The target is a Streptomyces anti-sigma factor antagonist.

Target sequence: MAVAGGIDYDTCDTLQQTLEITDPSLPRVVVDMRQVTFMDSSGINVLLAAYRAHRGAGGWLRLAGTTGAALRALQIVGLDTVIDCHETVDQALRA

Starting binder sequence: SPPFDFDDEADRERVRAAGLRVRREGAKIIARFSSRAGLSPEERAEALAVFRETMRQLGRLADRRGYVLVIELN

Structure prediction before any mutation:
């Protein structure tokens, strides 16, 4: 009961911080989403902003291993059709 | 500061302690960042500072080499 909520928010917060400081001059990114079990609108907006920044730099941002509530949140806003989503990191690297 | 040196054990170990592994794969450079559980706020800030500086150094090299960042959350 209590564990899932705390873990989800910590993982999402770390993702946001990492993406916010990532240098767009390194334009190709895979985000391993396997430990991300919850995504609120703030996290979705951070992913979208990062996706746009990397595409604008001539690169890409791809997701790997998105499942559960995080995947459902992306699907509700349609972001899973905008950002390439792969089952594994290796698949995302090869795409 | 000097560019990250893939052949320098001190460079590799310094970033590994912050959760960052950097390796060459063919014409690509793969930088994998894994956040570490159990860090104090000060330790997390230091790890993010090392991460930020390393990404900046790799960014200065990006136009000469293929770079991919993999963010792995733990």
């Amino acid at each position: 009961m209590a564990v899932a909520g705390g873990i989800d928010y910590d993982t999402c917060d770390t993702l946001q911080q990492t993406l916010e400081i990532t240098d767009p001059s390194l334009p190709r990114v895979v985000v391993d989403m396997r430990q991300v079990t919850f995504m609120d609108s703030s996290g979705i907006n951070v992913l979208l902003a990062a996706y746009r920044a990397h595409r604008g730099a001539g690169g890409w941002l791809r997701l790997a291993g998105t499942t559960g509530a995080a995947l459902r949140a992306l699907q509700i806003v349609g972001l899973d059709t905008v950002i390439d989503c792969h089952e594994t990191v290796d698949q995302a690297l090869r795409a | 500061s000097p560019p990250f040196d893939f052949d320098d054990e001190a460079d590799r170990e310094r970033v590994r302690a912050a959760g960052l592994r950097v390796r060459r794969e063919g014409a690509k450079i793969i930088a994998r960042f894994s956040s570490r559980a159990g860090l104090s706020p000060e330790e997390r800030a230091e790890a993010l500072a090392v991460f930020r500086e390393t990404m900046r150094q790799l960014g200065r090299l990006a136009d000469r080499r293929g770079y991919v960042l993999v963010i792995e959350l733990n």

All structures and outcomes here are computed predictions, untested by experiment.

How should the binder variant Leu69 to Phe rank against the reference, the best design so far and at present the starting one?

Prediction: Far below it. Leu69, on the binder's third strand, makes backbone hydrogen bonds with target Arg28 and Val30 while its side chain rests against Val29. With Phe, no reliable bound structure emerges. Both residues are hydrophobic, so the ring is probably the wrong size or shape.

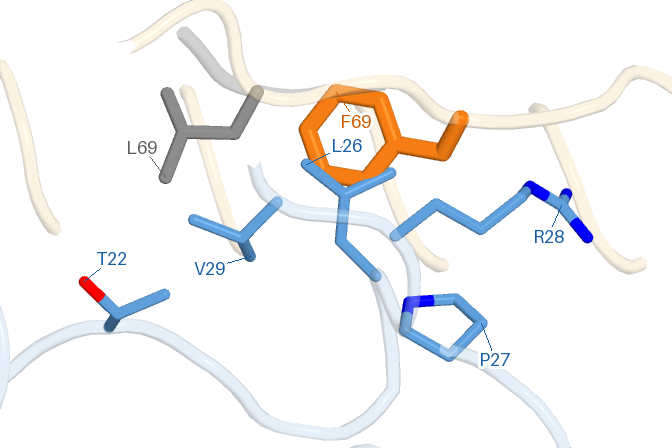
Leu69 to Phe, overlaid on the reference pose, with the old side chain gray, the new one orange, and target residues including Leu26, Arg28 and Val29 blue. Throughout, dashed lines are the polar contacts of just the one model drawn; the description keeps to bonds found in a majority of the models.

True or false: Val70 to Tyr with Ile71 to Ser would boost affinity?

Prediction: False; expected affinity drops sharply. On the same binder strand, Val70 touches target Val89, and Ile71 nestles among target Thr18, Val29 and Val31. The variant cannot be placed with confidence. Tyr may crowd its site or Ser may leave a hollow, but their effects cannot be separated.

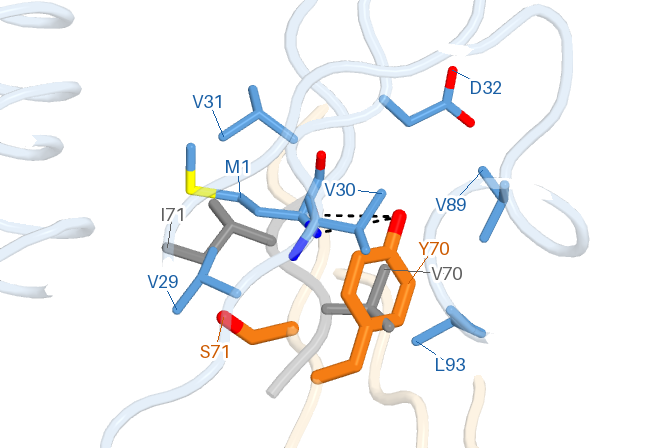
Val70 to Tyr and Ile71 to Ser, with target Val29, Val31 and Val89.

Good or bad for binding: Tyr67 to Glu with Leu69 to Gln?

Prediction: Very bad. Binder Tyr67, in the loop before the third strand, has a backbone hydrogen bond to target Arg28, and Leu69 covers target Val29. The variant's position is uncertain. Glu might seem a partner for Arg28, but any attraction is plausibly outweighed by losing hydrophobic side chains.

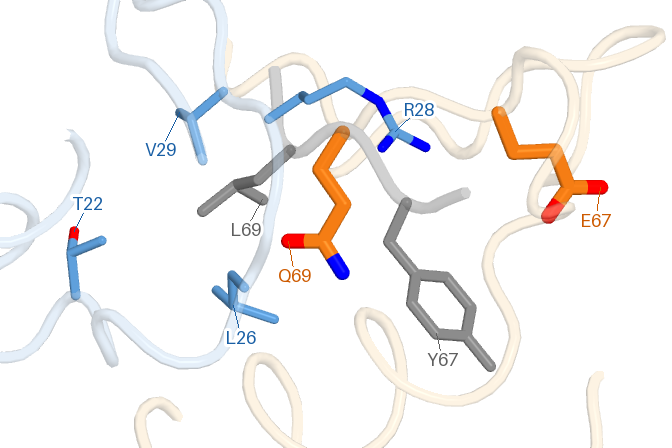
Tyr67 to Glu and Leu69 to Gln, with target Arg28 and Val29.

Is it true, as a colleague thinks, that Leu73 to Arg weakens binding?

Prediction: Yes, modelled binding is far poorer. Leu73, late in the binder's third strand, lies against Thr14 and Leu15 of a target helix. Arg yields no dependable complex, perhaps because a long, charged side chain suits this largely nonpolar patch poorly.

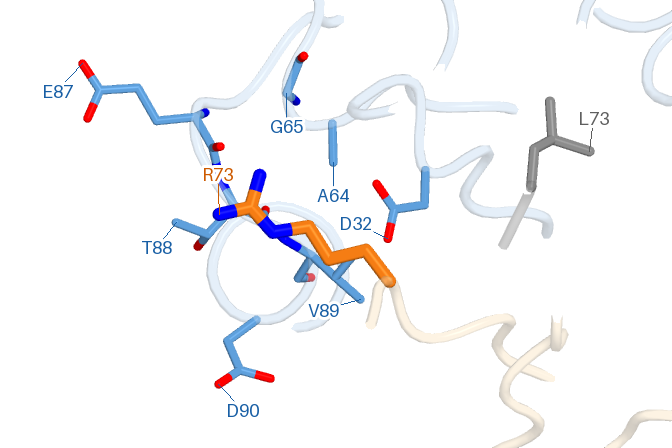
Leu73 to Arg, overlaid on the reference pose, with target Asp32, Glu87 and Asp90.

Does Met55 to His with Leu69 to Glu make a better, worse or equivalent binder?

Prediction: A worse binder. Met55, on the binder's second helix, only grazes target loop residues Asp23 and Leu26, whereas Leu69 sits against target Val29. No convincing complex results. Burying a charge beside that valine is a likely cost, though His may also matter.

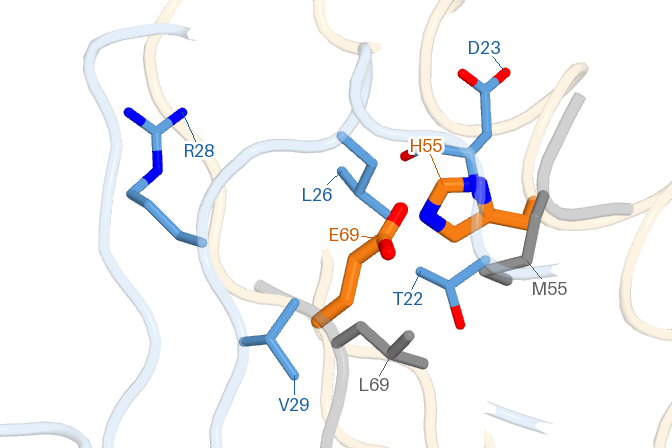
Met55 to His and Leu69 to Glu, overlaid on the reference pose, with target Asp23, Leu26 and Val29.

What happens when the binder carries Tyr67 to Met and Ile71 to Thr?

Prediction: Binding probably deteriorates greatly. In the reference, Tyr67 bonds to target Arg28, and Ile71 both pairs with the target's backbone and meets its Thr18, Val29 and Val31. The variant's contacts are unresolved. Thr keeps the branching of Ile but is smaller and polar, which may loosen the fit; Met could share the blame.

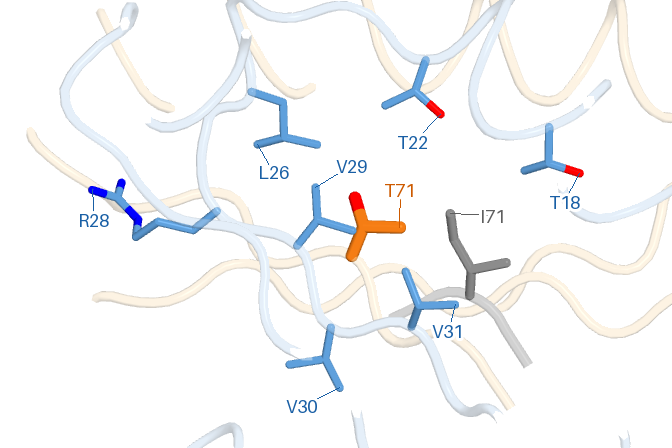
Ile71 to Thr, overlaid on the reference pose, with target Thr18, Val29 and Val31.

Where does Val70 to Thr rank against the reference?

Prediction: Far below it. Binder Val70 leans on Val89 in a target helix. Thr has nearly the same shape, with a hydroxyl replacing a methyl, yet the binder no longer settles reliably on the target. This suggests that the site needs nonpolar character as well as fit.

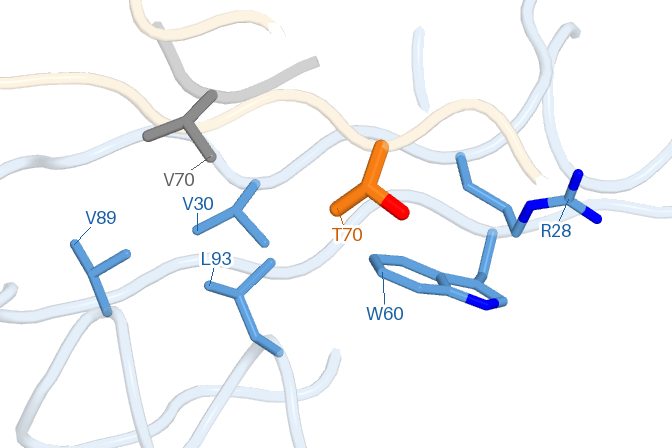
Val70 to Thr, overlaid on the reference pose, with target Val30, Val89 and Leu93.

True or false: Ser35 to Asp would raise affinity?

Prediction: False; computed affinity falls steeply. Ser35, in a binder loop, just brushes target Thr14, and Asp leaves the binding arrangement in doubt. So faint a contact does not explain so large a loss.

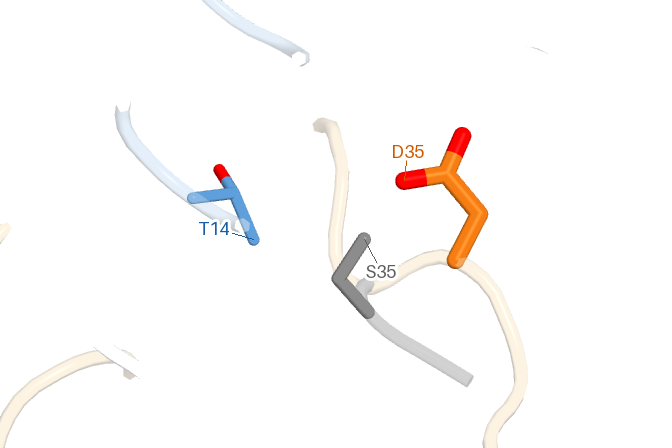
Ser35 to Asp, overlaid on the reference pose, with target Thr14.

Is Tyr67 to Phe good or bad for binding?

Prediction: Bad. The binder loses only a ring hydroxyl, but no trustworthy complex remains. The hydrogen bond from Tyr67 to target Arg28 uses backbone, which Phe also has, so that contact leaves the result unexplained.

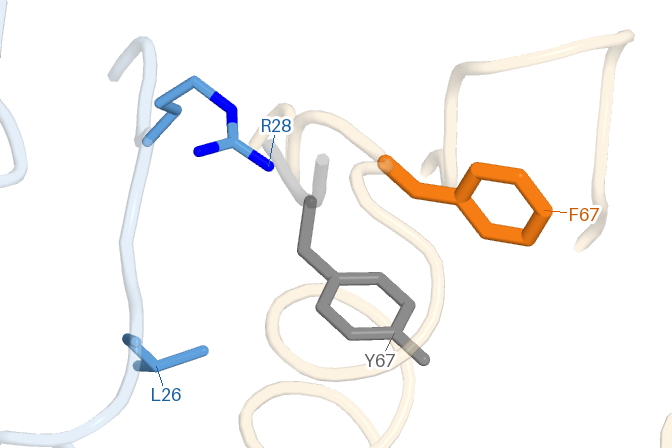
Tyr67 to Phe, with target Leu26 and Arg28.

A colleague expects the Met55 to Asn variant to bind more poorly. Do you agree?

Prediction: No, modelled binding is comparable. Binder Met55 skims target Asp23 and Leu26; Asn skims these along with Ile21 and Thr22. Such light contact apparently tolerates a smaller, polar residue. The mutation is not kept, and the starting design remains the reference.

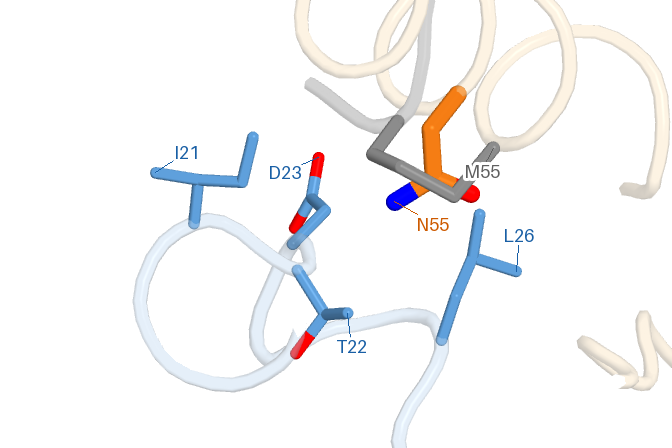
Met55 to Asn, with target Ile21, Thr22, Asp23 and Leu26.

Consider Leu69 to Tyr with Ile71 to Lys: better, worse or equivalent?

Prediction: A far worse binder. Both original side chains press against target Val29 where the binder and target strands pair. The variant finds no clear seat. A bulky ring and a charge both seem ill suited to this snug hydrophobic surface, and either could be responsible.

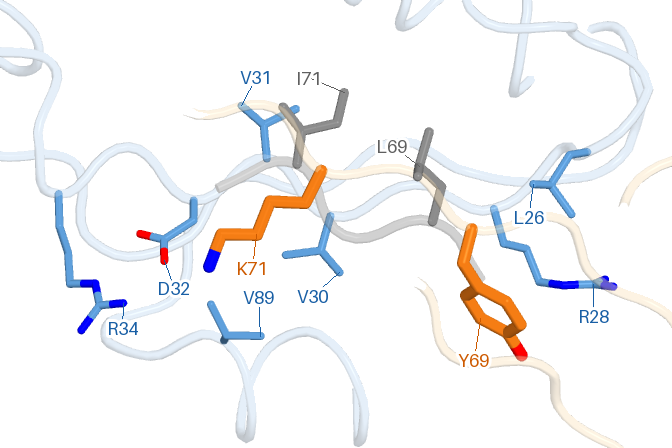
Leu69 to Tyr and Ile71 to Lys, overlaid on the reference pose, with target Arg28, Val30 and Asp32.

What happens to binding with Lys28 to Val and Glu72 to Thr?

Prediction: It probably improves greatly. Lys28, on the binder's second strand, hardly reaches target Leu93, whereas Val makes a hydrophobic contact with it. On the third strand, Glu72 holds a negative charge near target Asp32; Thr keeps the contact, removes the like charge and adds a hydrogen bond. Elsewhere, binder Ser35 and Ala62 gain contacts with target Tyr9 and Pro27, respectively.

Better packing and relief of repulsion may both help, and Val and Thr generally suit strands, but neither mutation is tested alone. Both are carried into the new reference.

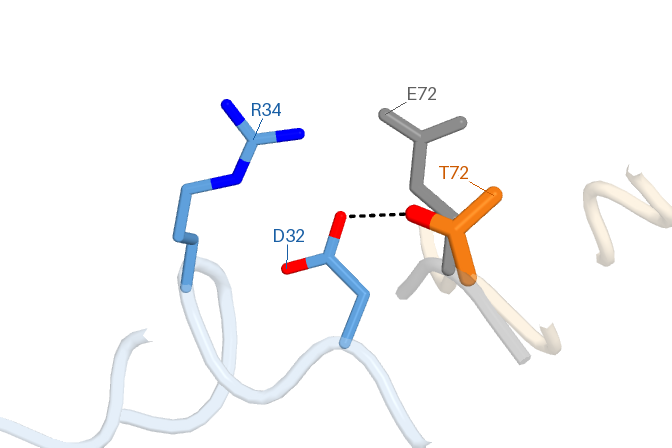
Glu72 to Thr, with target Asp32 and Arg34.

How does Gly59 to Ser with Thr72 to Ile rank against this reference?

Prediction: Below it. Gly59, on the binder's second helix, lightly touches target Leu26 and Pro27, and Ser makes similarly faint contact with that loop. Ile still meets target Asp32, but its side chain cannot hydrogen bond. The binder shifts: its Gly66 replaces Ala62 in bonding to target Arg28, and its Asp63 replaces Leu69 against target Leu26. Either the shift or the lost polar partner for Asp32 could account for the decline.

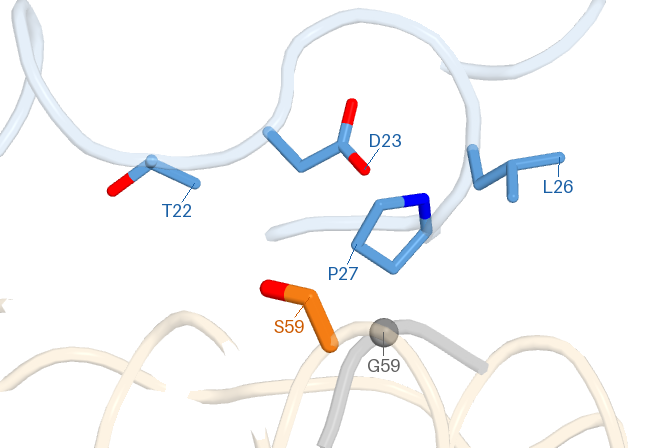
Gly59 to Ser, with target Thr22, Asp23, Leu26 and Pro27.

True or false: Gly59 to Val with Val70 to Thr would increase affinity?

Prediction: False; expected affinity is much lower. The binder sits in a different orientation, with its Val59 on target Val82 and its Thr70 off Val89, only grazing target Asn45. Val70 to Thr is already very damaging alone in the starting design, so it may suffice here; the role of Val59 is unclear. The reference stands.

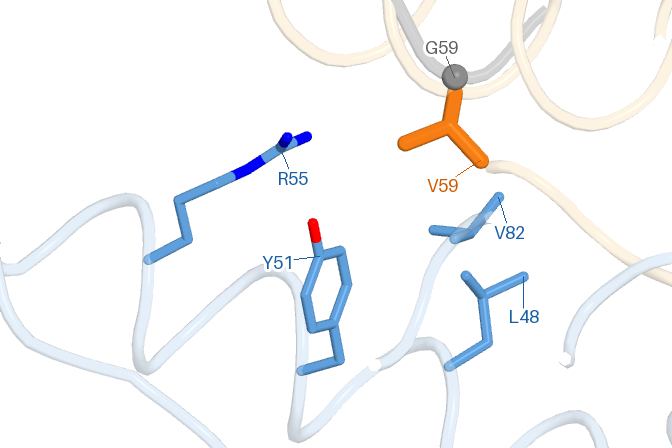
Gly59 to Val, with the reference binder overlaid on the variant's pose, beside target Leu48, Tyr51 and Val82.

Good or bad for binding: Arg36 to Leu?

Prediction: Good. Arg36, in a binder loop, has no lasting contact with the target. Leu lies against target Gln17 and makes a backbone hydrogen bond to Thr14. Binder Arg44 gains a salt bridge with target Asp13, binder Phe33 moves from Thr14 to Thr18, and binder Ala62 loses touch with Pro27. A shorter, uncharged side chain may let the loop settle onto the target helix. This variant becomes the reference.

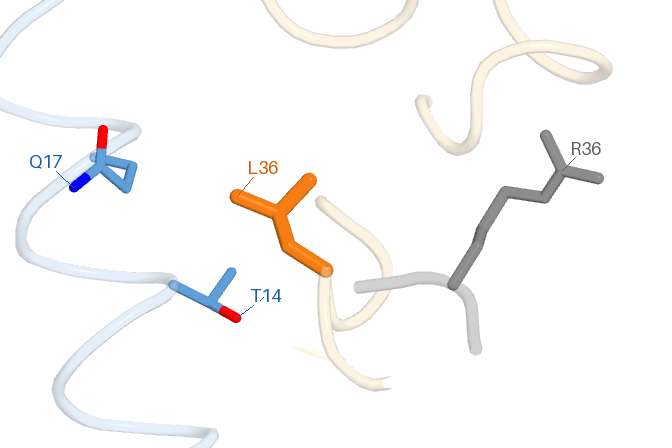
Arg36 to Leu, with the earlier binder overlaid on the variant's pose, beside target Thr14 and Gln17.

Would you side with a colleague who says Phe51 to Arg weakens binding?

Prediction: No, modelled binding is stronger. Phe51, on the binder's second helix, rests on target Ile21, and Arg does too, presumably through its hydrocarbon stem. Binder Leu36 loses its contact with target Gln17, and binder Thr72 its hydrogen bond to Asp32, so the contacts do not explain the gain. The mutation is kept.

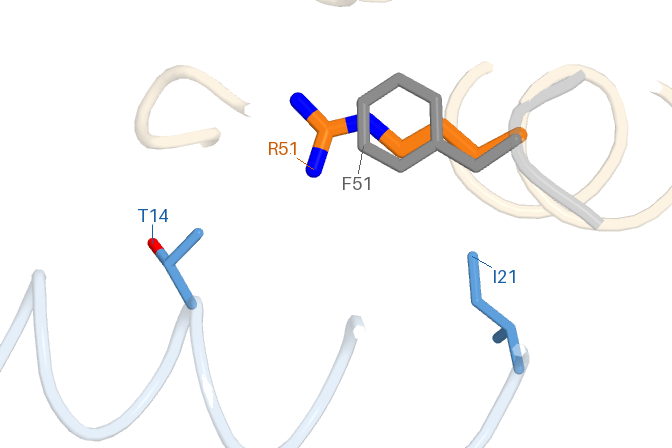
Phe51 to Arg, with target Thr14 and Ile21.

The best design overall combines Lys28 to Val, Arg36 to Leu, Phe51 to Arg and Glu72 to Thr. It is predicted to bind far better than the start, with a confidently modelled interface.

Final binder sequence: SPPFDFDDEADRERVRAAGLRVRREGAVIIARFSSLAGLSPEERAEALAVRRETMRQLGRLADRRGYVLVITLN

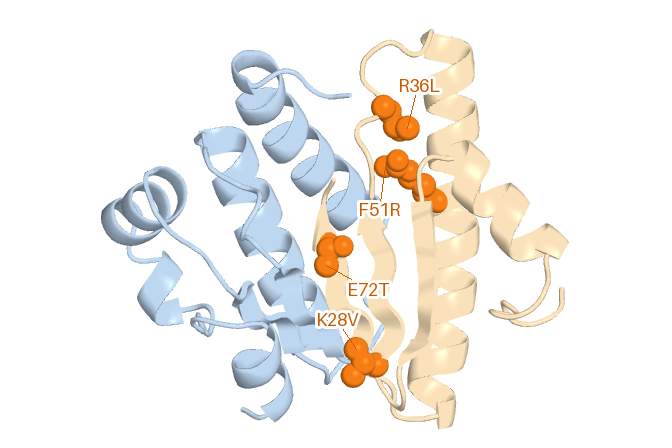
The final complex, with the target pale blue, the binder pale orange and the mutated side chains as orange spheres.

What, then, does this target want? The predictions favor a binder strand whose positions 69 and 71 pair with the backbone of target Arg28, Val30 and Asp32. Aliphatic side chains carry this interface: Val68 against target Trp60 and Leu93, Leu69 against Leu26 and Val29, Val70 against Val89, Ile71 against Thr18 and Val29, and Leu73 against Thr11, Thr14 and Leu15.

Around that strand, they favor binder Val28 by target Leu93 together with a neutral, polar Thr72 by target Asp32, and Leu36 and Tyr67 in the binder's loops. Binder Phe33 covers target Thr18, while the long side chains of Arg51, Arg52 and Met55 cover target Ile21, although Asn55 is tolerated in the starting design. They disfavor aromatic residues at binder position 69, polar or charged replacements at 70 and 73, and Asp at 35. On the evidence of paired mutations only, they also disfavor polar or charged residues at 69 and 71, and an acidic side chain facing target Asp32.